Side-chain replacements in a nanobody against a Methylorubrum ferritin-like protein

The target was a ferritin-like domain-containing protein from Methylorubrum.

Target sequence: MSAPGSLKDVYLDEMKDLWSANDQMTRAVQQLSDQASEPKLKQMLQDAVGGIGKHTDILKSLIEENGGTTSPEHCKGMEGLVTEALKHGIKEAPSDGRLRDVQIIAQYQRMSHYGLAGFGSAAAYAKALGKTDQESKLKTAVSEIYKGDEFASRLAESVERAAA

Starting nanobody, numbered sequentially along the chain: EVQLVESGGGLVQPGGSLRLSCAASGRTFSIIAMGWFRQAPGQEREFVALILWDVDFTDYSDSAKGRFTISRDNAKNTVYLQMNSLKPEDTGVYFCAALVSSRNPRHYWGQGTQVTVSS

The predicted pose of the binder on its target:
């Protein structure tokens, strides 16, 4: 792909990158939920799969609305995050369920933060392009990611205390 | 590694205004977002406002929209919450939170500042 020639191209590229990232994250989070020990963590990860799907549907709709082709670009950033998540949360995970959950939450949050930054950037681009309705949908995704991440932080603190 | 100090709370009449401040210190270069939460007695802590650190982004809870404004001064590592048209329902302890990017991601919290809206 050549360098983008406009802010609209930057915006479309970001959304295509996020689409690929969300698809990769969904598969990773499903696997992490199977390995989670605490029922609250398992439920949070299962709910996150649904939320990621919702955000992906928004991305597809906005890409189409802007005349972009629905051809996701493989996101190398999330590929690295998924590789680390599966390594620490599954392949090399502790046998102790509480320690495993600490690792799973940390890895989930790293992946979630990629989306936070990406959807935040996309919302800012939509704002700059005067696309008020598109900005609003992307802001909702950012806020949902942020609130989910805050819940994950509280759960991490609880599990960390129990494992100490 | 990040310390947060809230200030600006107090007692105010309905319809009044307050401006909360949250000064961040320590390893602040790792902050990626800051937010305000509040907690009334016997209730769970609830989201109020969010500002992303590196992009032009703010958002608010439904109860805060139109009345509250979050802003930042990056040079001072400080975020503000301007609260206008205050209602008794806004009463609670207001906490500043910083989301820090790290190998073990974490929300850091201030001590809270009391806001009381009462006639």
């Amino acid at each position: 792909m050549s360098a983008p020639g406009s802010l609209k191209d930057v915006y479309l590229d970001e959304m295509k990158d996020l689409w690929s990232a969300n698809d990769q994250m969904t598969r990773a989070v499903q696997q992490l939920s199977d390995q989670a020990s605490e029922p609250k963590l398992k439920q949070m990860l299962q709910d996150a799969v649904g939320g990621i799907g919702k955000h992906t549907d928004i991305l597809k709709s906005l890409i189409e609305e802007n005349g972009g082709t629905t051809s996701p670009e493989h996101c190398k950033g999330m590929e690295g995050l998924v590789t680390e998540a599966l390594k620490h949360g599954i392949k090399e995970a502790p046998s102790d369920g509480r320690l495993r959950d600490v690792q799973i939450i940390a890895q989930y949050q790293r992946m979630s933060h990629y989306g936070l930054a990406g959807f935040g950037s996309a919302a800012a681009y939509a704002k700059a392009l005067g696309k008020t309705d598109q900005e609003s949908k992307l802001k909702t995704a950012v806020s949902e990611i942020y609130k989910g991440d805050e819940f994950a932080s509280r759960l991490a603190e609880s599990v960390e205390r129990a494992a100490a | 590694e990040v310390q947060l100090v809230e200030s600006g709370g107090g007692l105010v009449q309905p319809g009044g205004s307050l401006r909360l401040s949250c000064a961040a210190s320590g390893r602040t270069f790792s902050i990626i977002a800051m937010g305000w939460f509040r907690q009334a007695p016997g209730q769970e802590r609830e989201f109020v406002a969010l500002i992303l650190w590196d992009v032009d982004f703010t958002d608010y809870s439904d109860s805060a929209k139109g009345r509250f404004t979050i802003s930042r001064d990056n040079a001072k590592n400080t975020v503000y919450l301007q609260m206008n048209s205050l209602k008794p329902e806004d009463t609670g302890v207001y906490f500043c939170a910083a989301l820090v990017s790290s190998r073990n991601p974490r929300h850091y919290w201030g001590q809270g500042t009391q806001v009381t809206v009462s006639s």

All structures and binding outcomes here are computational predictions, and none has been measured.

The first mutant carried I32N+L99F+S102R, and the predicted result was a large loss of binding. In the starting binder, I32 of CDR1 lay against target H113, while in CDR3, L99 met target H113 and D149 and S102 grazed R110. The mutant could not be placed reliably, and no single replacement could be blamed. The starting design remained the template, the best design so far.

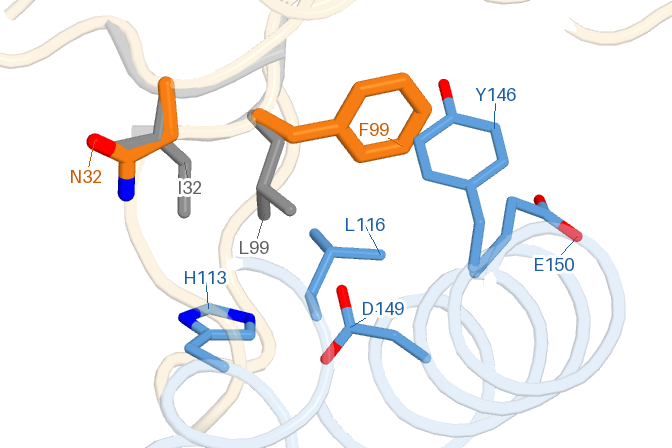
L99F and I32N are overlaid on the template's pose near target H113, Y146 and D149, with old side chains gray, new ones orange and target residues blue. The close-ups each come from a single predicted structure, whose polar contacts are dashed; only those that persist from model to model count as bonds in the text.

The N104Y mutant was predicted to be better able to bind. In CDR3, N104 had only brushed target A106 and R110. The tyrosine packed against target V102 and A106 and hydrogen-bonded to Q103, which suggests that its larger, partly polar side chain filled unused space. Binder R106 also gained contact with target E157, although binder D56 lost its salt bridge to K127. This mutant became the template.

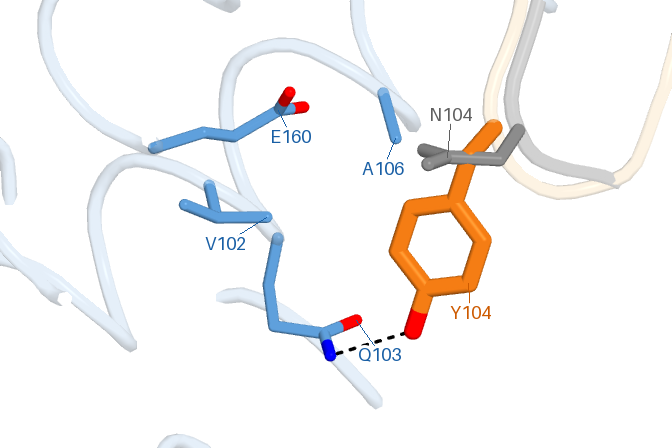
N104Y is shown beside target V102, Q103 and A106.

For L50Y in CDR2, the prediction was strongly unfavorable. The leucine had rested on target Y146, and the tyrosine reached V142 as well. Binder S101 gained a hydrogen bond to target H113, but binder D59 lost its packing on K139 and its hydrogen bond to S143. The rigid ring may have disturbed neighboring contacts worth more than those it added.

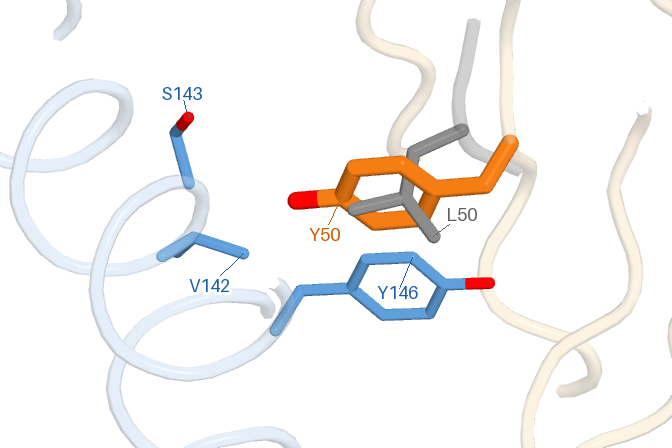
L50Y is shown with target V142, S143 and Y146.

R106L greatly hindered modelled binding. This CDR3 arginine had lain against target E157 and formed a salt bridge with E160, whereas the mutant had no dependable pose. A neutral leucine probably could not satisfy that acidic patch.

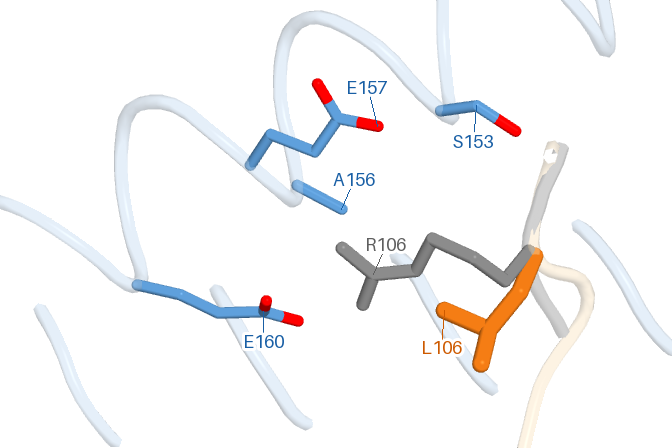
R106L is overlaid on the template's pose near target E157 and E160.

With L99K+H107Y came a severe predicted impairment. In CDR3, L99 had contacted target H113, Y146 and D149, while H107 met D149 and E150 and hydrogen-bonded to S153. No convincing complex emerged. Burying a lysine charge or crowding in a larger ring could each have been responsible.

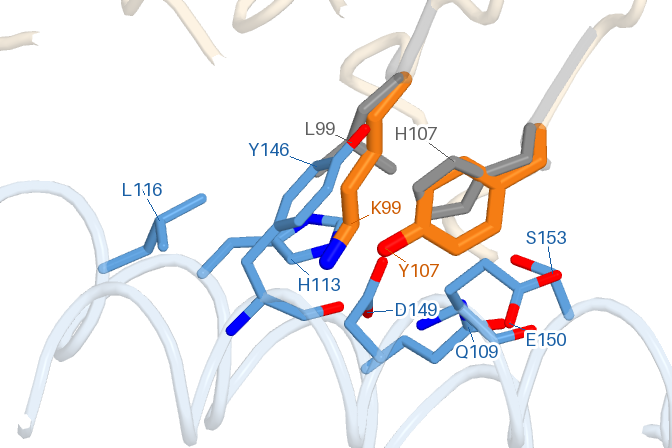
H107Y and L99K are overlaid on the template's pose near target H113, Y146, D149 and S153.

The CDR2 mutant L52V+D59E was expected to be far less able to bind. Binder L52 had touched target L116, and binder D59 had made a salt bridge to K139 and a hydrogen bond to S143. The mutant's placement was uncertain. Both replacements preserved chemical character while changing length, so reach may matter at one or both positions.

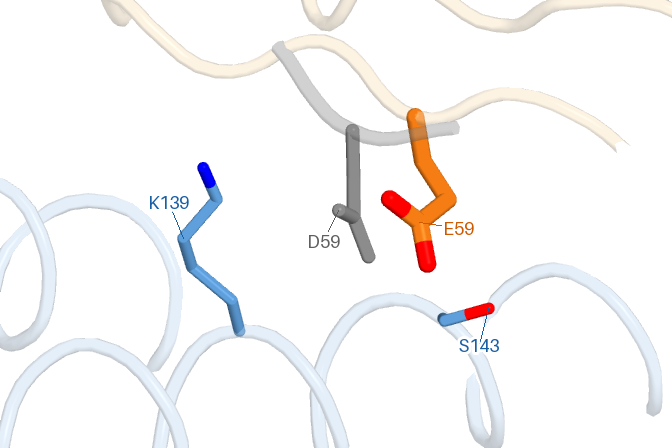
D59E is shown beside target K139 and S143.

The computed verdict on L99P was strongly unfavorable. Proline kept the contact with target Y146 but gave up H113 and D149. Farther along CDR3, H107 lost target S153 and R106 lost its packing on E157. New backbone hydrogen bonds from binder G35 and A97 to target Y146 did not compensate, perhaps because proline had reshaped the loop.

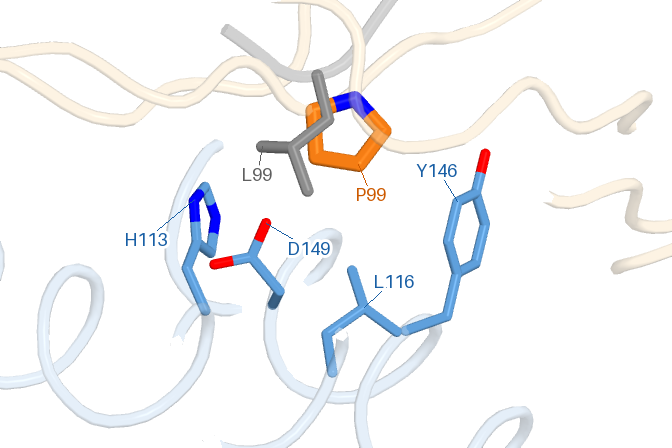
L99P is shown among target H113, Y146 and D149.

S101P+Y104S in CDR3 sharply hindered predicted binding and left no trustworthy pose. Binder S101 had only skimmed target H113, but binder Y104 had engaged V102, Q103 and A106. Losing the ring plausibly removed useful packing, though the proline's backbone constraint may also have contributed.

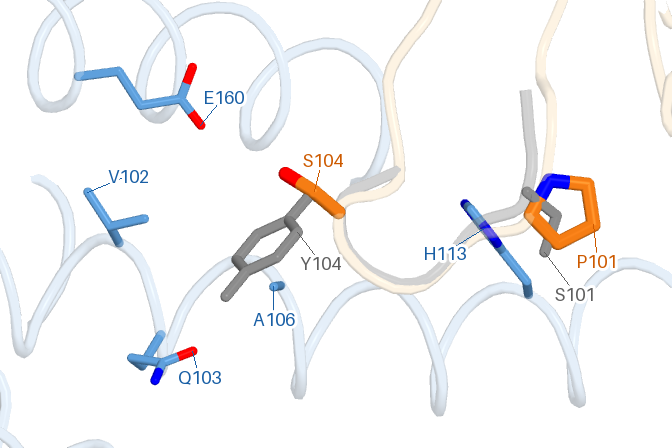
Y104S and S101P are shown with target V102, Q103, A106 and H113.

F29S+D54K had essentially no net effect on predicted binding. Neither position, in CDR1 and CDR2 respectively, held a steady target contact before or after. Binder D56 regained its salt bridge to target K127 without evident benefit, and the template stayed unchanged.

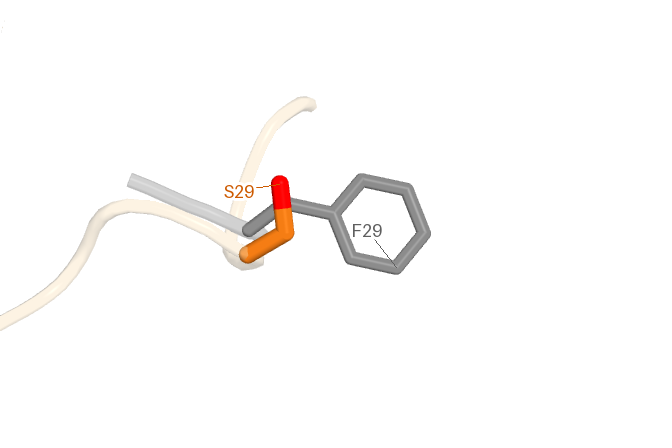
F29S is shown with no target residue close enough to draw.

The D54S+S101D+S102G mutant was modelled as better able to bind. Binder position 54 still made no steady contact, and position 102 still only grazed target R110. D101, however, turned a glancing touch on target H113 into packing and a hydrogen bond. A carboxylate is a good acceptor for a histidine's hydrogen bond, making this a plausible explanation, although its contribution was not isolated. All three replacements entered the template.

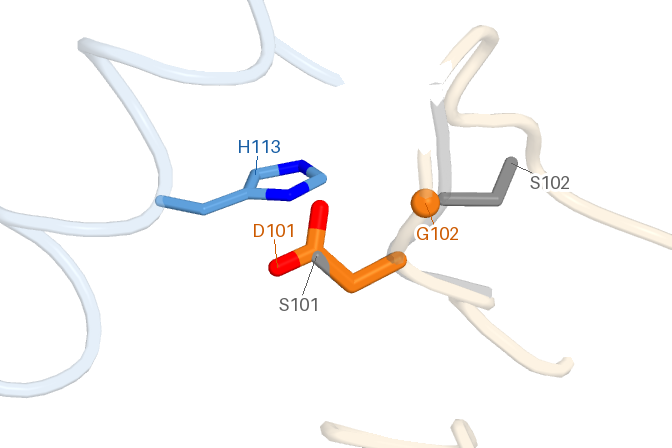
S101D and S102G are shown near target H113.

G35R+D101E+R106N was judged strongly unfavorable for predicted binding. In CDR1, G35 had lightly touched target Y146. Binder D101 had bonded to target H113, and binder R106 had met S153, E157 and E160. With no reliable pose, crowding by the arginine, an overlong acid and the missing salt bridge all remained possible causes.

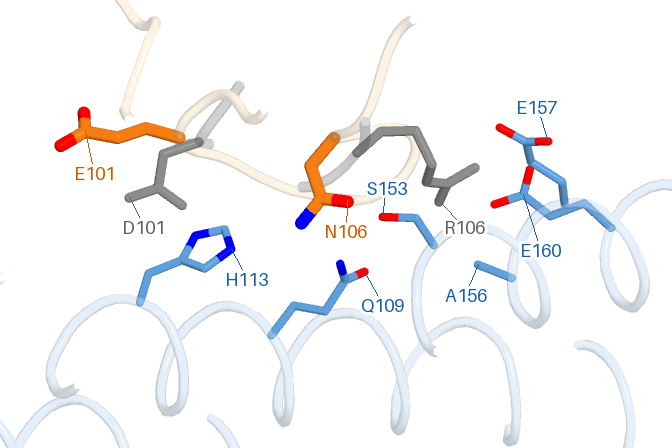
R106N and D101E are overlaid on the template's pose near target H113, E157 and E160.

L50E greatly weakened computed binding, and no credible arrangement was found. The leucine had packed against target Y146, which lies on a helix with the acidic D149 and E150. A negative charge may be poorly tolerated in that neighborhood.

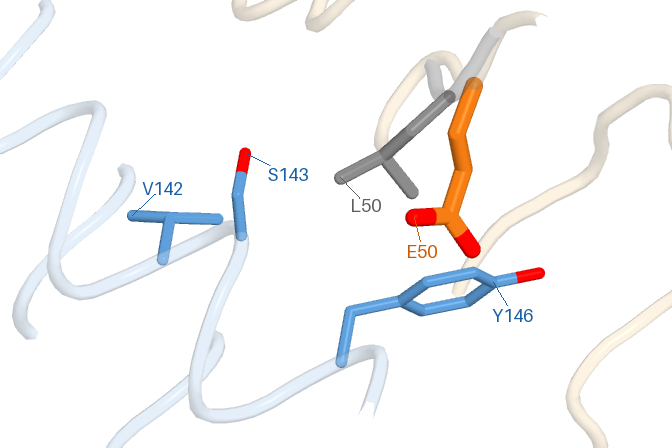
L50E is overlaid on the template's pose near target V142, S143 and Y146.

P105T in CDR3 brought a large predicted impairment. The proline had nestled among target A106, Q109, R110 and H113, and threonine retained only Q109 and H113. Binder L99 also lost target D149, and binder Y104 lost V102. The proline ring probably both filled this site and held the loop in shape.

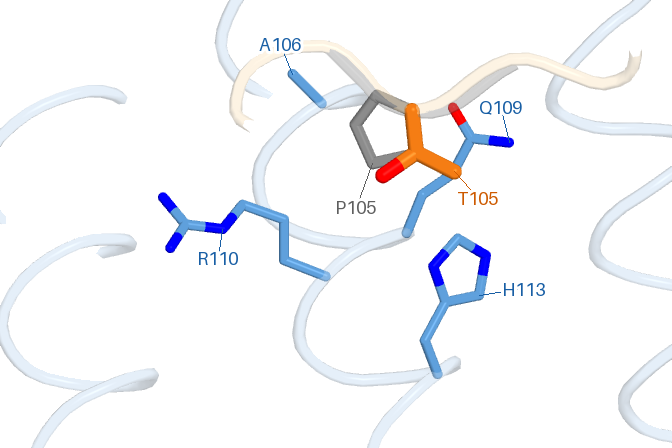
P105T is shown among target A106, Q109, R110 and H113.

The D56G+P105A mutant was expected to bind far less well. Glycine removed the CDR2 salt bridge to target K127, and alanine merely brushed target Q109 and H113. Binder L99 and Y104 lost the same contacts as with threonine, pointing again toward the proline without excluding a cost from D56G.

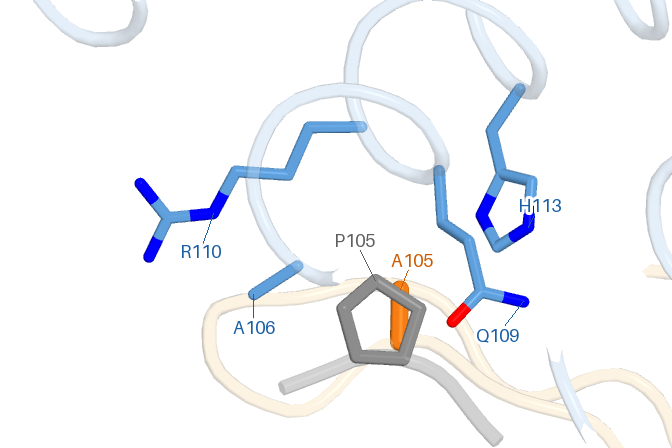
P105A is shown with target A106, Q109, R110 and H113.

For T58G+L99F+G102L, the prediction was strongly unfavorable, with no settled pose. The backbone of binder T58 had bonded to target K139, binder L99 had met H113, Y146 and D149, and binder G102 had grazed R110. Glycine could have loosened CDR2, or either larger side chain could have crowded CDR3. L99F had now appeared in two poor mutants, but never alone.

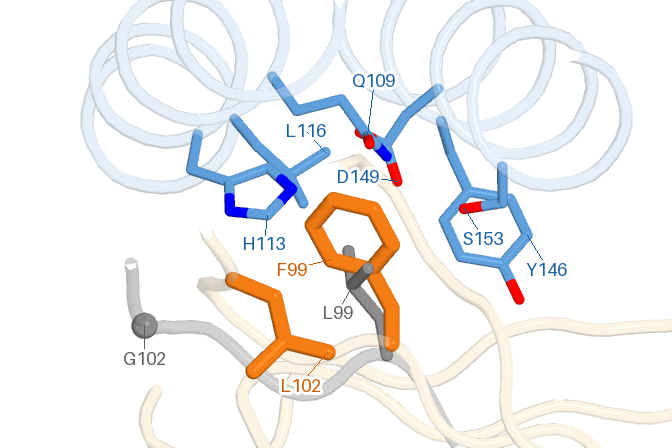
L99F and G102L are overlaid on the template's pose near target H113, Y146 and D149.

L50R+D59Q in CDR2 helped predicted binding. Arginine preserved the packing on target Y146, while glutamine kept the hydrogen bond to target S143 and added one to the backbone of K139. Binder V55 gained target S121, although binder I32 lost H113 and framework F37 lost Y146 and E150. Flexible and positive, arginine may suit this aromatic and acidic region better than tyrosine or glutamate did, but the two replacements were not separated. Both joined the template.

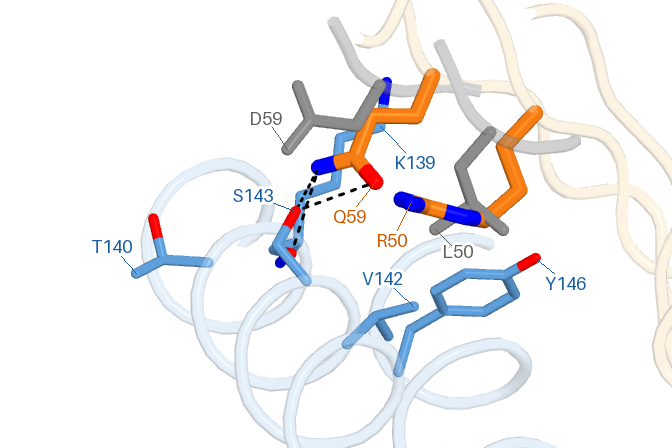
D59Q and L50R are shown with target K139, S143 and Y146.

F57A caused a steep fall in modelled binding and left the pose unresolved. This CDR2 phenylalanine had covered target G120, A123, K139 and V142. The small glycine and alanine on the target probably leave a hollow that a ring can fill and a methyl group cannot.

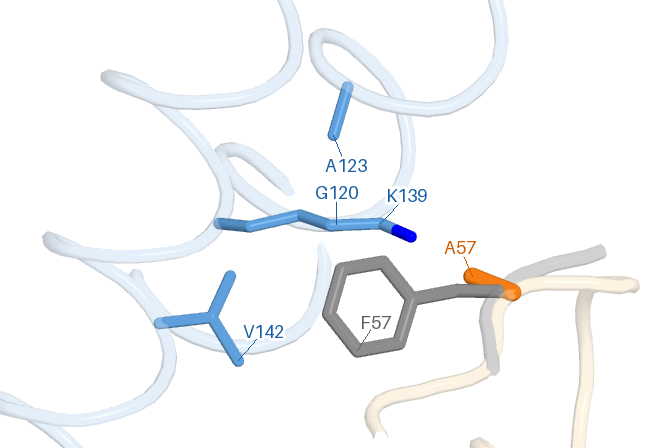
F57A is overlaid on the template's pose near target G120, A123, K139 and V142.

The A33P mutant was predicted to be far less able to bind and could not be positioned with confidence. In CDR1, A33 had scarcely reached target Y146, so contacts did not explain the loss. Proline may have distorted the local backbone.

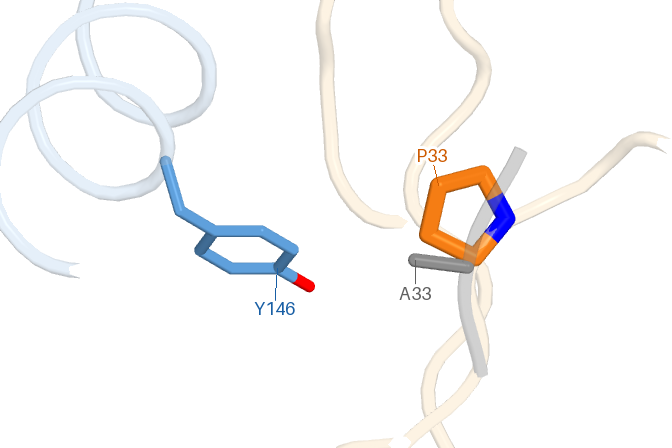
A33P is overlaid on the template's pose near target Y146.

The best design overall carried L50R+D54S+D59Q+S101D+S102G+N104Y. Its interface was modelled with confidence, and it was predicted to bind far better than the starting nanobody.

Final sequence: EVQLVESGGGLVQPGGSLRLSCAASGRTFSIIAMGWFRQAPGQEREFVARILWSVDFTQYSDSAKGRFTISRDNAKNTVYLQMNSLKPEDTGVYFCAALVDGRYPRHYWGQGTQVTVSS

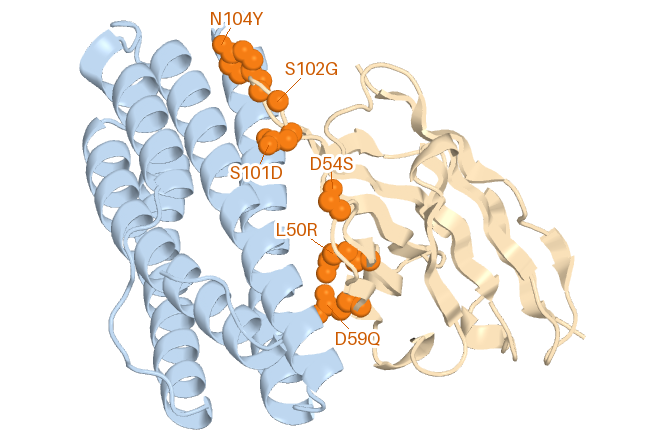
The final complex is shown with the target pale blue, the binder pale orange and the side chains that differ from the start as orange spheres.

The predictions favored a binder that held the target's helices with CDR3 and CDR2. In CDR3, that meant leucine at 99 against target H113 and Y146, tyrosine at 104 reaching V102 and Q103, proline at 105 between A106 and H113, and a positive arginine at 106 facing E157 and E160. Aspartate at 101 and histidine at 107 supplied hydrogen bonds to target H113 and D149 respectively, although neither was tested alone. In CDR2, the predictions favored an aromatic ring at 57 over target G120 and A123, and the combination of arginine at 50 on Y146 with glutamine at 59 bonding to K139 and S143.

They disfavored tyrosine or glutamate at binder position 50, proline at 33 or 99, trimming the ring at 57, exchanging the proline at 105 and removing the charge at 106. The predicted gains came with added packing or hydrogen bonds around anchoring residues that were left intact.